Nanobody mutations against Bacillus subtilis YdfF

A helical glutamate, with leucines and an alanine nearby, marks this site on the ArsR-type helix-turn-helix domain of YdfF, an uncharacterized transcriptional regulator. All structures and binding effects here come from computation rather than measurement.

Target: MNPNIAKISSLLSDPSRSSILLSLMDGRIHPAGELAYLANIKPQTASFHLNKLLEAKLISVEKHGRHRYYRLADSDAANVIEQLLHIAPKAK

Starting nanobody, numbered sequentially: EVQLLESGGGEVQPGGSLRLSCAASGFTIKRSYMSWYRQAPGKQREWVSTISFAGNTNYAESVKGRFTISRDNAKNTLYLQMSSLRAEDTAVYYCAKASRYLLPGYDDEDEYDYWGQGTLVTVKP

The two are predicted to dock like this:
């Protein structure tokens, strides 16, 4: 059985999820509110996207006290984004 | 506070080898874009090599096949393994850290916010 790359590709096609993933490429942890702000979306929408990315294991979450912080899951997730940045059309 | 400390420089004969180290503190090297630069006497500082968050490596044409950038995540240390050294490799070598991802632009000196003090490599004529 082949790995389901269509599932991963479909997640990456959403502009808001792509924006969130790019924000996480600095390798640091980020709270959901910051990611929502950077992606210019409402907190509830950001939570929905973050849950999708968590389920796909493209990101991970850490708890510090009552707060949840997100980061890219590993170097494989980072490599997917790095390679996409290499081939993606440049914005004008 | 981000700090970078290079070591491992010294004097070597042509064709020789050295391994440079850059001990990092204040951040996790595993998830960082890190580079080596060098500055020969009387020259501008030039990019040598970069390792990305994903572990992808890139090299200046002048050092390809002779230098290898790597990192030890457990020791939080960046390395530059130099072999087949030539007189033109004589320089002060610096490690540098970017604050954000560098694709493209990994060879752009202005994208690096933190620098070590450097370690001198001298290749005898």
């Amino acid at each position: 059985m082949n790995p389901n790359i269509a599932k991963i590709s479909s997640l990456l096609s959403d502009p808001s999820r792509s924006s969130i993933l790019l924000s996480l490429m600095d390798g640091r942890i980020h709270p959901a509110g910051e990611l929502a702000y950077l992606a210019n979306i409402k907190p509830q929408t950001a939570s929905f996207h973050l849950n999708k990315l968590l389920e796909a294991k493209l990101i991970s979450v850490e708890k510090h006290g009552r707060h949840r912080y997100y980061r890219l899951a590993d170097s494989d997730a980072a490599n997917v984004i790095e390679q996409l940045l290499h081939i993606a059309p440049k914005a004008k | 506070e981000v700090q970078l400390l290079e070591s491992g420089g010294g004097e070597v004969q042509p064709g020789g080898s050295l391994r440079l180290s850059c001990a990092a503190s204040g951040f996790t090297i595993k998830r960082s874009y890190m580079s080596w630069y060098r500055q020969a006497p009387g020259k501008q500082r030039e990019w040598v090599s970069t390792i990305s968050f994903a572990g992808n490596t890139n090299y200046a044409e002048s050092v390809k096949g002779r230098f290898t950038i790597s990192r030890d995540n457990a020791k939080n240390t960046l390395y530059l393994q130099m072999s087949s050294l030539r007189a033109e490799d004589t320089a002060v070598y610096y490690c540098a850290k970017a604050s954000r991802y560098l694709l493209p632009g990994y060879d752009d000196e202005d994208e690096y916010d933190y620098w070590g003090q450097g370690t001198l490599v001298t290749v005898k004529p």

That glutamate, target Glu82, hydrogen-bonds with the binder's Tyr33 in CDR1 and with Ser52, Asn56 and the Ala54 backbone in CDR2. Binder Arg31, Phe53 and Tyr101 rest on the surrounding surface. Each candidate is made from and compared with the working design, initially this nanobody, and only favorable candidates replace it.

Tyr101 to Thr, in CDR3, is computed to be unfavorable. The tyrosine lies against target Met25 and Leu85, and the mutant cannot be placed reliably. Threonine is probably too short to cover these hydrophobic side chains.

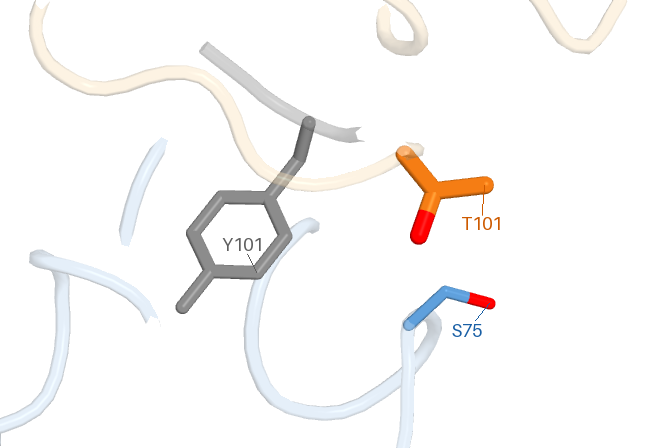
Tyr101 (gray) to Thr (orange), with target Ser75 (blue) and the old binder overlaid on the new pose. Each close-up shows one of several predicted models, with close polar atoms joined by dashes; some don't hold up in repeat predictions, and the text doesn't count them.

Arg31 to Leu in CDR1, with Ser99 to Asn in CDR3, is expected to give a weaker binder. Arg31 contacts target Gly27 and Arg71 and hydrogen-bonds to the Leu72 backbone, while Ser99 only grazes target Asp26. The new pose is uncertain. Leucine cannot supply arginine's hydrogen bond, though either mutation could be responsible.

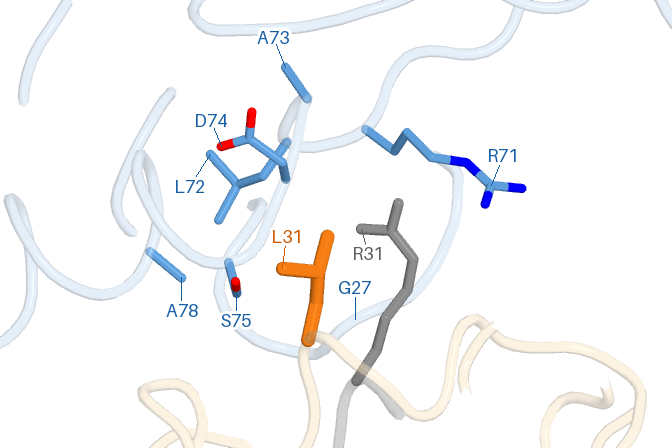
Arg31 to Leu, with target Gly27, Arg71 and Leu72.

In CDR2, Asn56 to Arg is computed to be unfavorable. Asparagine hydrogen-bonds to target Asn79 and Glu82, whereas arginine yields no dependable pose. A short amide seems to fit better, although arginine's charge complements the glutamate.

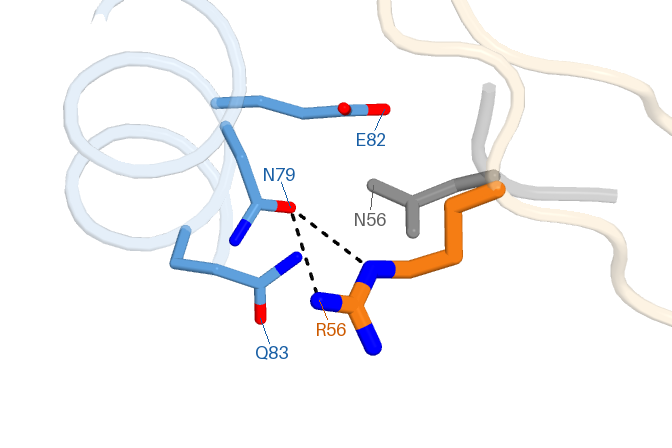
Asn56 to Arg, with target Asn79, Glu82 and Gln83.

The Ala54 to Met candidate is expected to be a weaker binder. Alanine sits against target Ala78 and Asn79, and methionine leaves the docking unresolved, perhaps because it crowds the helix.

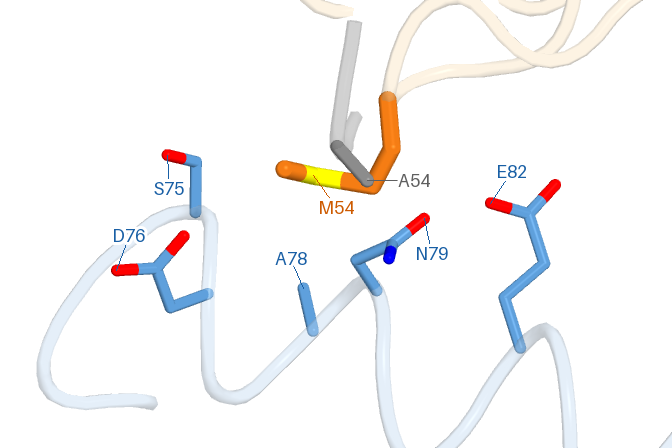
Ala54 to Met, with target Ala78, Asn79 and Glu82.

Ala54 to Gly is computed to be favorable and enters the working design. Glycine gives up alanine's packing but keeps the backbone hydrogen bond to target Glu82. Binder Arg31 gains a hydrogen bond to the target's Ala73 backbone, while binder Phe53 gains contact with target Asp74 and a backbone hydrogen bond to Ser75. Removing the methyl may let the loops settle closer.

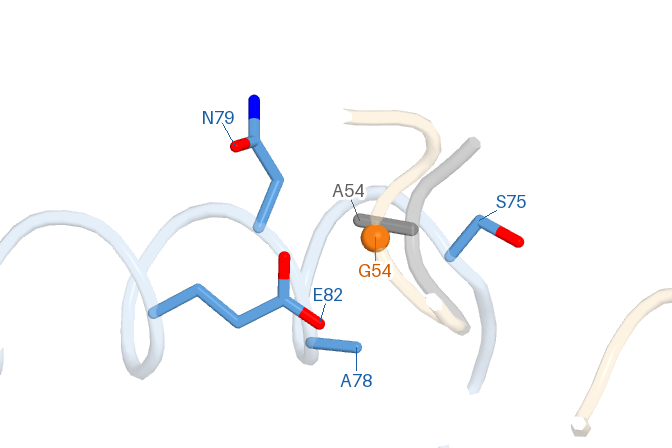
Ala54 to Gly, with target Ser75, Ala78, Asn79 and Glu82.

A weaker binder is expected from Tyr33 to Ala with Asp108 to Tyr in CDR3. Alanine loses the ring contact and hydrogen bond with target Glu82, and binder Phe53 trades target Asp74 for Met25. Position 108 has no lasting contact either way, making Tyr33 the likelier loss.

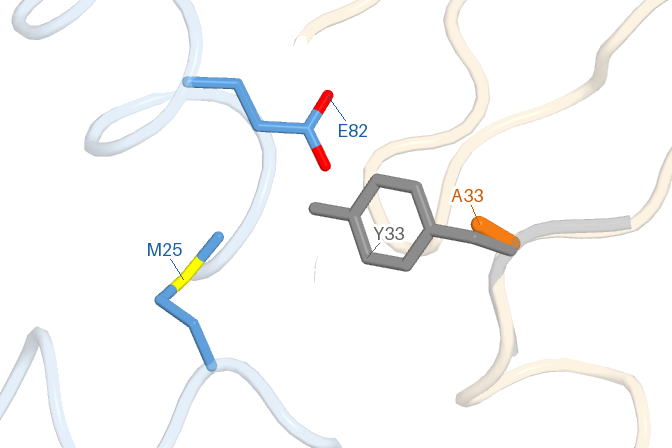
Tyr33 to Ala, with target Met25 and Glu82.

Together, Phe53 to Gly and Gly54 to His are computed to be strongly unfavorable. Phe53 nestles among target Gly27, Leu72, Asp74, Ser75 and Ala78, and the candidate has no trustworthy pose. Both losing the ring and adding bulk next door could contribute.

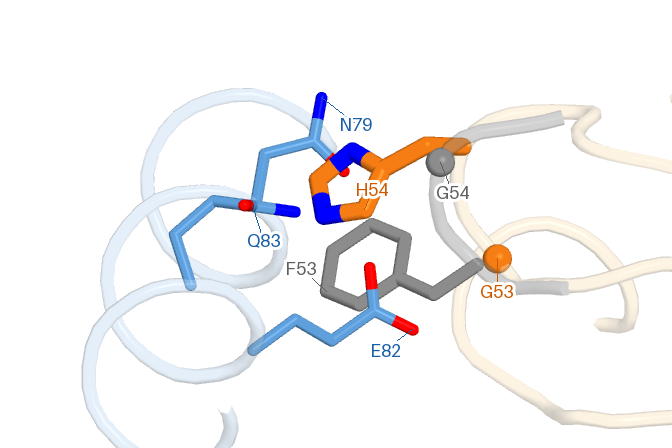
Phe53 to Gly and Gly54 to His, with target Asn79, Glu82 and Gln83 and the old binder overlaid on the new pose.

With Ser52 to Tyr and Gly54 to His, the nanobody is expected to be a much weaker binder. Both original residues hydrogen-bond to target Glu82, and placement becomes uncertain without them. Rings probably do not fit so near the carboxylate.

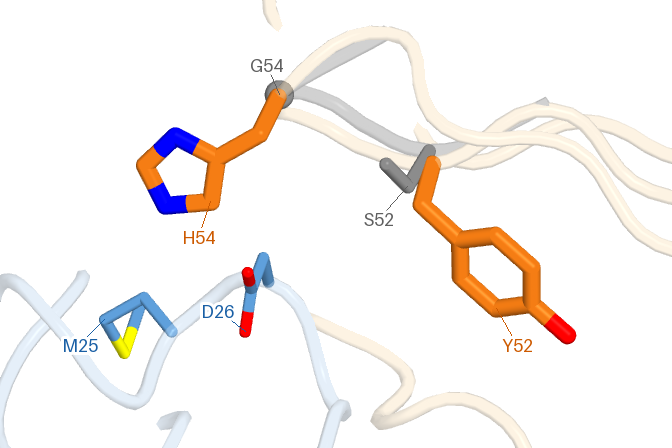
Ser52 to Tyr and Gly54 to His, with target Met25 and Asp26 and the old binder overlaid on the new pose.

Ser99 to His and Asp107 to Tyr, both in CDR3, are expected to give a stronger binder and are carried forward. Serine brushes target Asp26 and Arg28, histidine only Asp26, and position 107 makes no stable contact. Binder Phe53 loses its backbone bond to target Ser75. These contacts do not explain the gain.

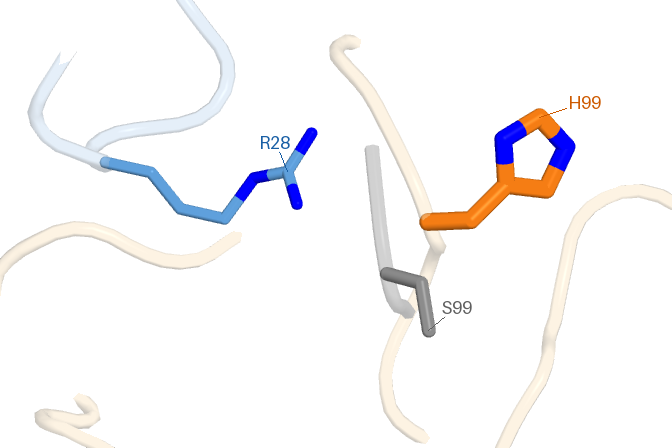
Ser99 to His, with target Arg28.

Lys30 to Gly in CDR1, with Glu111 to Tyr in CDR3, is computed to be favorable, and both are kept. Neither position consistently touches the target before or after, so the cause is unclear.

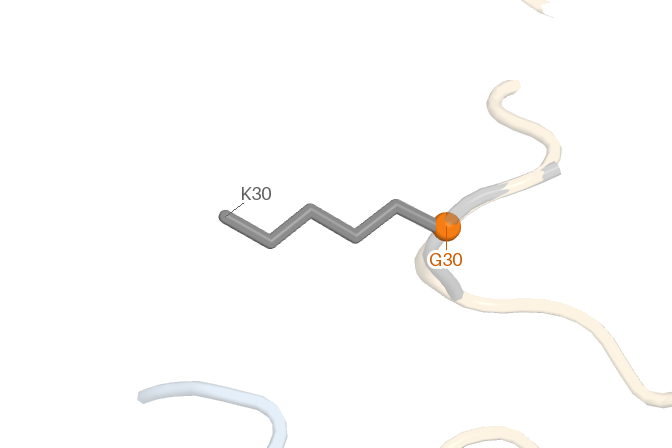
Lys30 to Gly, with no target residue near enough to draw.

Combining Gly30 to Asn with Tyr33 to Arg is computed to be unfavorable. Asn30 just skims target Ser75, and Arg33 fails to take over tyrosine's hold on target Glu82 despite its opposite charge. In CDR3, Leu103 also loses its contact with target Leu85.

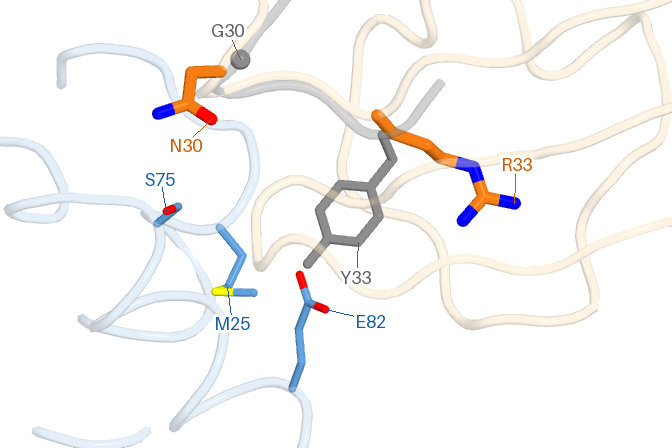
Gly30 to Asn and Tyr33 to Arg, with target Met25, Ser75 and Glu82.

The candidate carrying Tyr33 to Ala and Leu103 to Ile is expected to be a weaker binder. Position 33 lets go of target Glu82, and position 103 of target Leu85. Binder Asp113 gains a salt bridge to target Arg28, but binder Lys97 brings a like charge near that arginine, and the exchange apparently falls short.

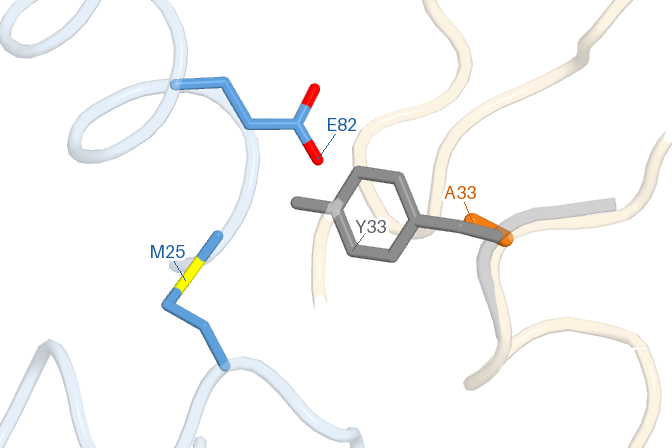
Tyr33 to Ala, with target Met25 and Glu82.

Gly54 to Thr is computed to be strongly unfavorable. Glycine's backbone bonds to target Glu82, while threonine leaves no reliable pose. With alanine and methionine, this suggests very little room against the helix, or a backbone shape that suits glycine best.

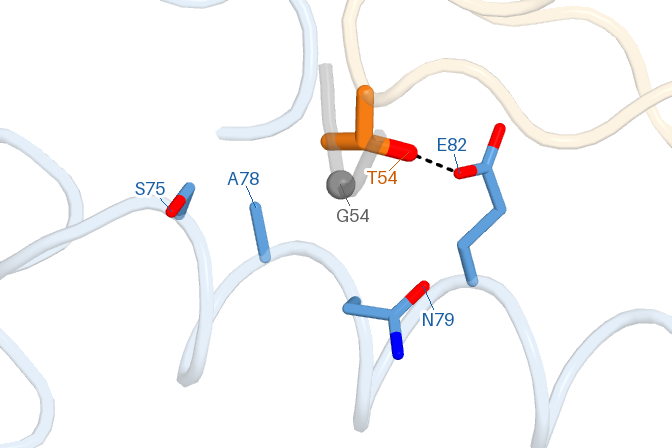
Gly54 to Thr, with target Ala78, Asn79 and Glu82.

Pairing Gly54 to Thr with Asn56 to His is expected to give a much weaker binder. Both positions belong to the hydrogen-bond network around target Glu82, and the new docking is doubtful. Threonine alone is already very costly, so histidine's share is unknown.

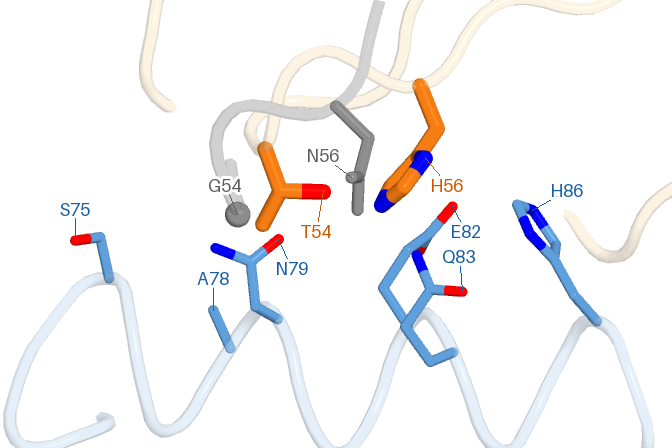
Gly54 to Thr and Asn56 to His, with target Asn79, Glu82 and Gln83.

For Gly30 to Lys with Tyr33 to Lys, the effect is computed to be strongly unfavorable. The restored Lys30 finds no steady partner, Lys33 loses tyrosine's contacts with target Glu82, and binder Tyr101 slips off target Leu85. Positive charge again seems a poor substitute for the phenol ring.

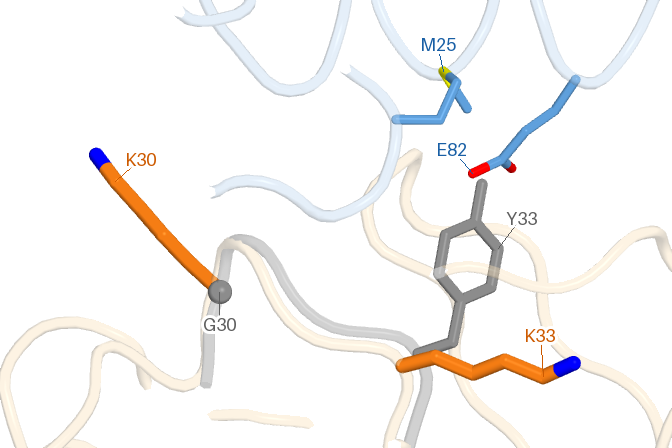
Gly30 to Lys and Tyr33 to Lys, with target Met25 and Glu82.

Leu103 to Arg is expected to make a weaker binder. Contact with target Leu85 disappears, probably because a charged side chain suits that nonpolar surface poorly. New contacts from binder Tyr33 to target Met25 and binder Asn56 to target Gln83 do not compensate.

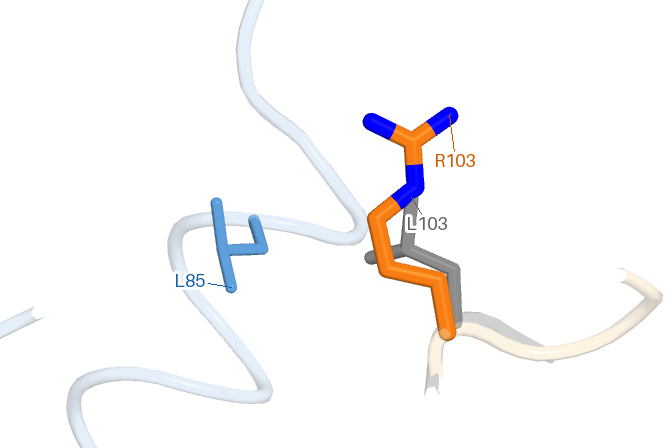
Leu103 to Arg, with target Leu85.

Arg31 to Phe, with Pro104 to Asn in CDR3, is computed to be strongly unfavorable. Phenylalanine still meets target Gly27 and Arg71 but cannot hydrogen-bond to the Leu72 and Ala73 backbone. Position 104 shifts its glancing contact from target His86 to Lys90. The lost bonds are a plausible cause, though removing proline may also loosen the loop.

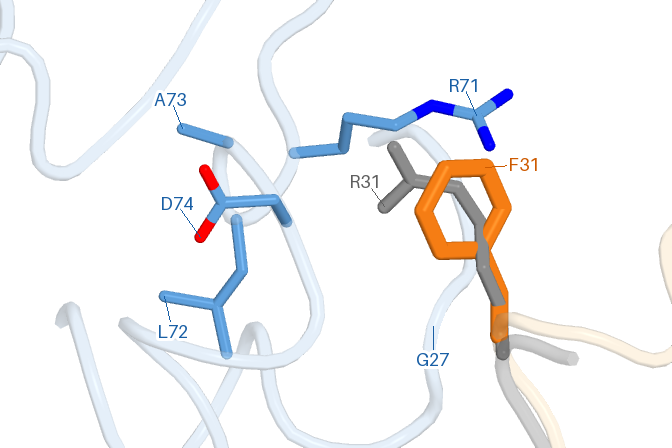
Arg31 to Phe, with target Gly27, Arg71, Leu72 and Ala73.

After Arg31 to Tyr and Leu103 to Trp, the candidate is expected to be a much weaker binder. Tryptophan keeps contact with target Leu85, and tyrosine with target Gly27 and Arg71, but arginine's backbone partners are lost again. Those bonds may outweigh its repulsion from target Arg71, although no candidate changes position 31 alone.

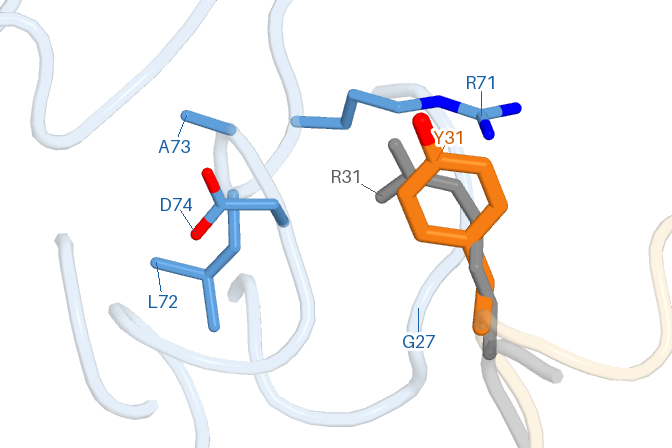
Arg31 to Tyr, with target Gly27, Arg71, Leu72 and Ala73.

The best design carries Lys30 to Gly, Ala54 to Gly, Ser99 to His, Asp107 to Tyr and Glu111 to Tyr. It is expected to be a much stronger binder than the starting nanobody, with moderate confidence in its modelled interface.

Final sequence: EVQLLESGGGEVQPGGSLRLSCAASGFTIGRSYMSWYRQAPGKQREWVSTISFGGNTNYAESVKGRFTISRDNAKNTLYLQMSSLRAEDTAVYYCAKAHRYLLPGYYDEDYYDYWGQGTLVTVKP

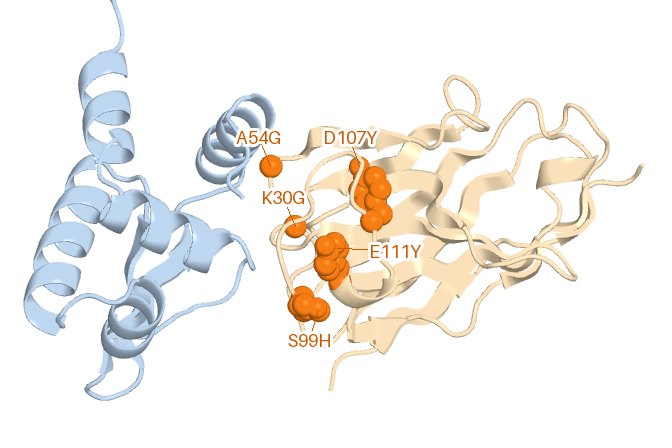
The final complex, with the target pale blue, the binder pale orange and the changed side chains as orange spheres.

The predictions favor a binder that surrounds target Glu82 with neutral hydrogen-bonding groups: tyrosine at 33, serine at 52, asparagine at 56 and the backbone of glycine at 54, the only improvement isolated by a single mutation. They also favor keeping Arg31 to bond with the target backbone, Phe53 against target Leu72 and Ala78, Tyr101 over target Leu22, Met25 and Leu85, and Leu103 beside that same Leu85. His99 with Tyr107, and Gly30 with Tyr111, help as pairs for reasons the contacts leave open. The predictions argue against bulk at 54, loss of the interface's aromatic rings, and positive side chains at 33, 56 or 103.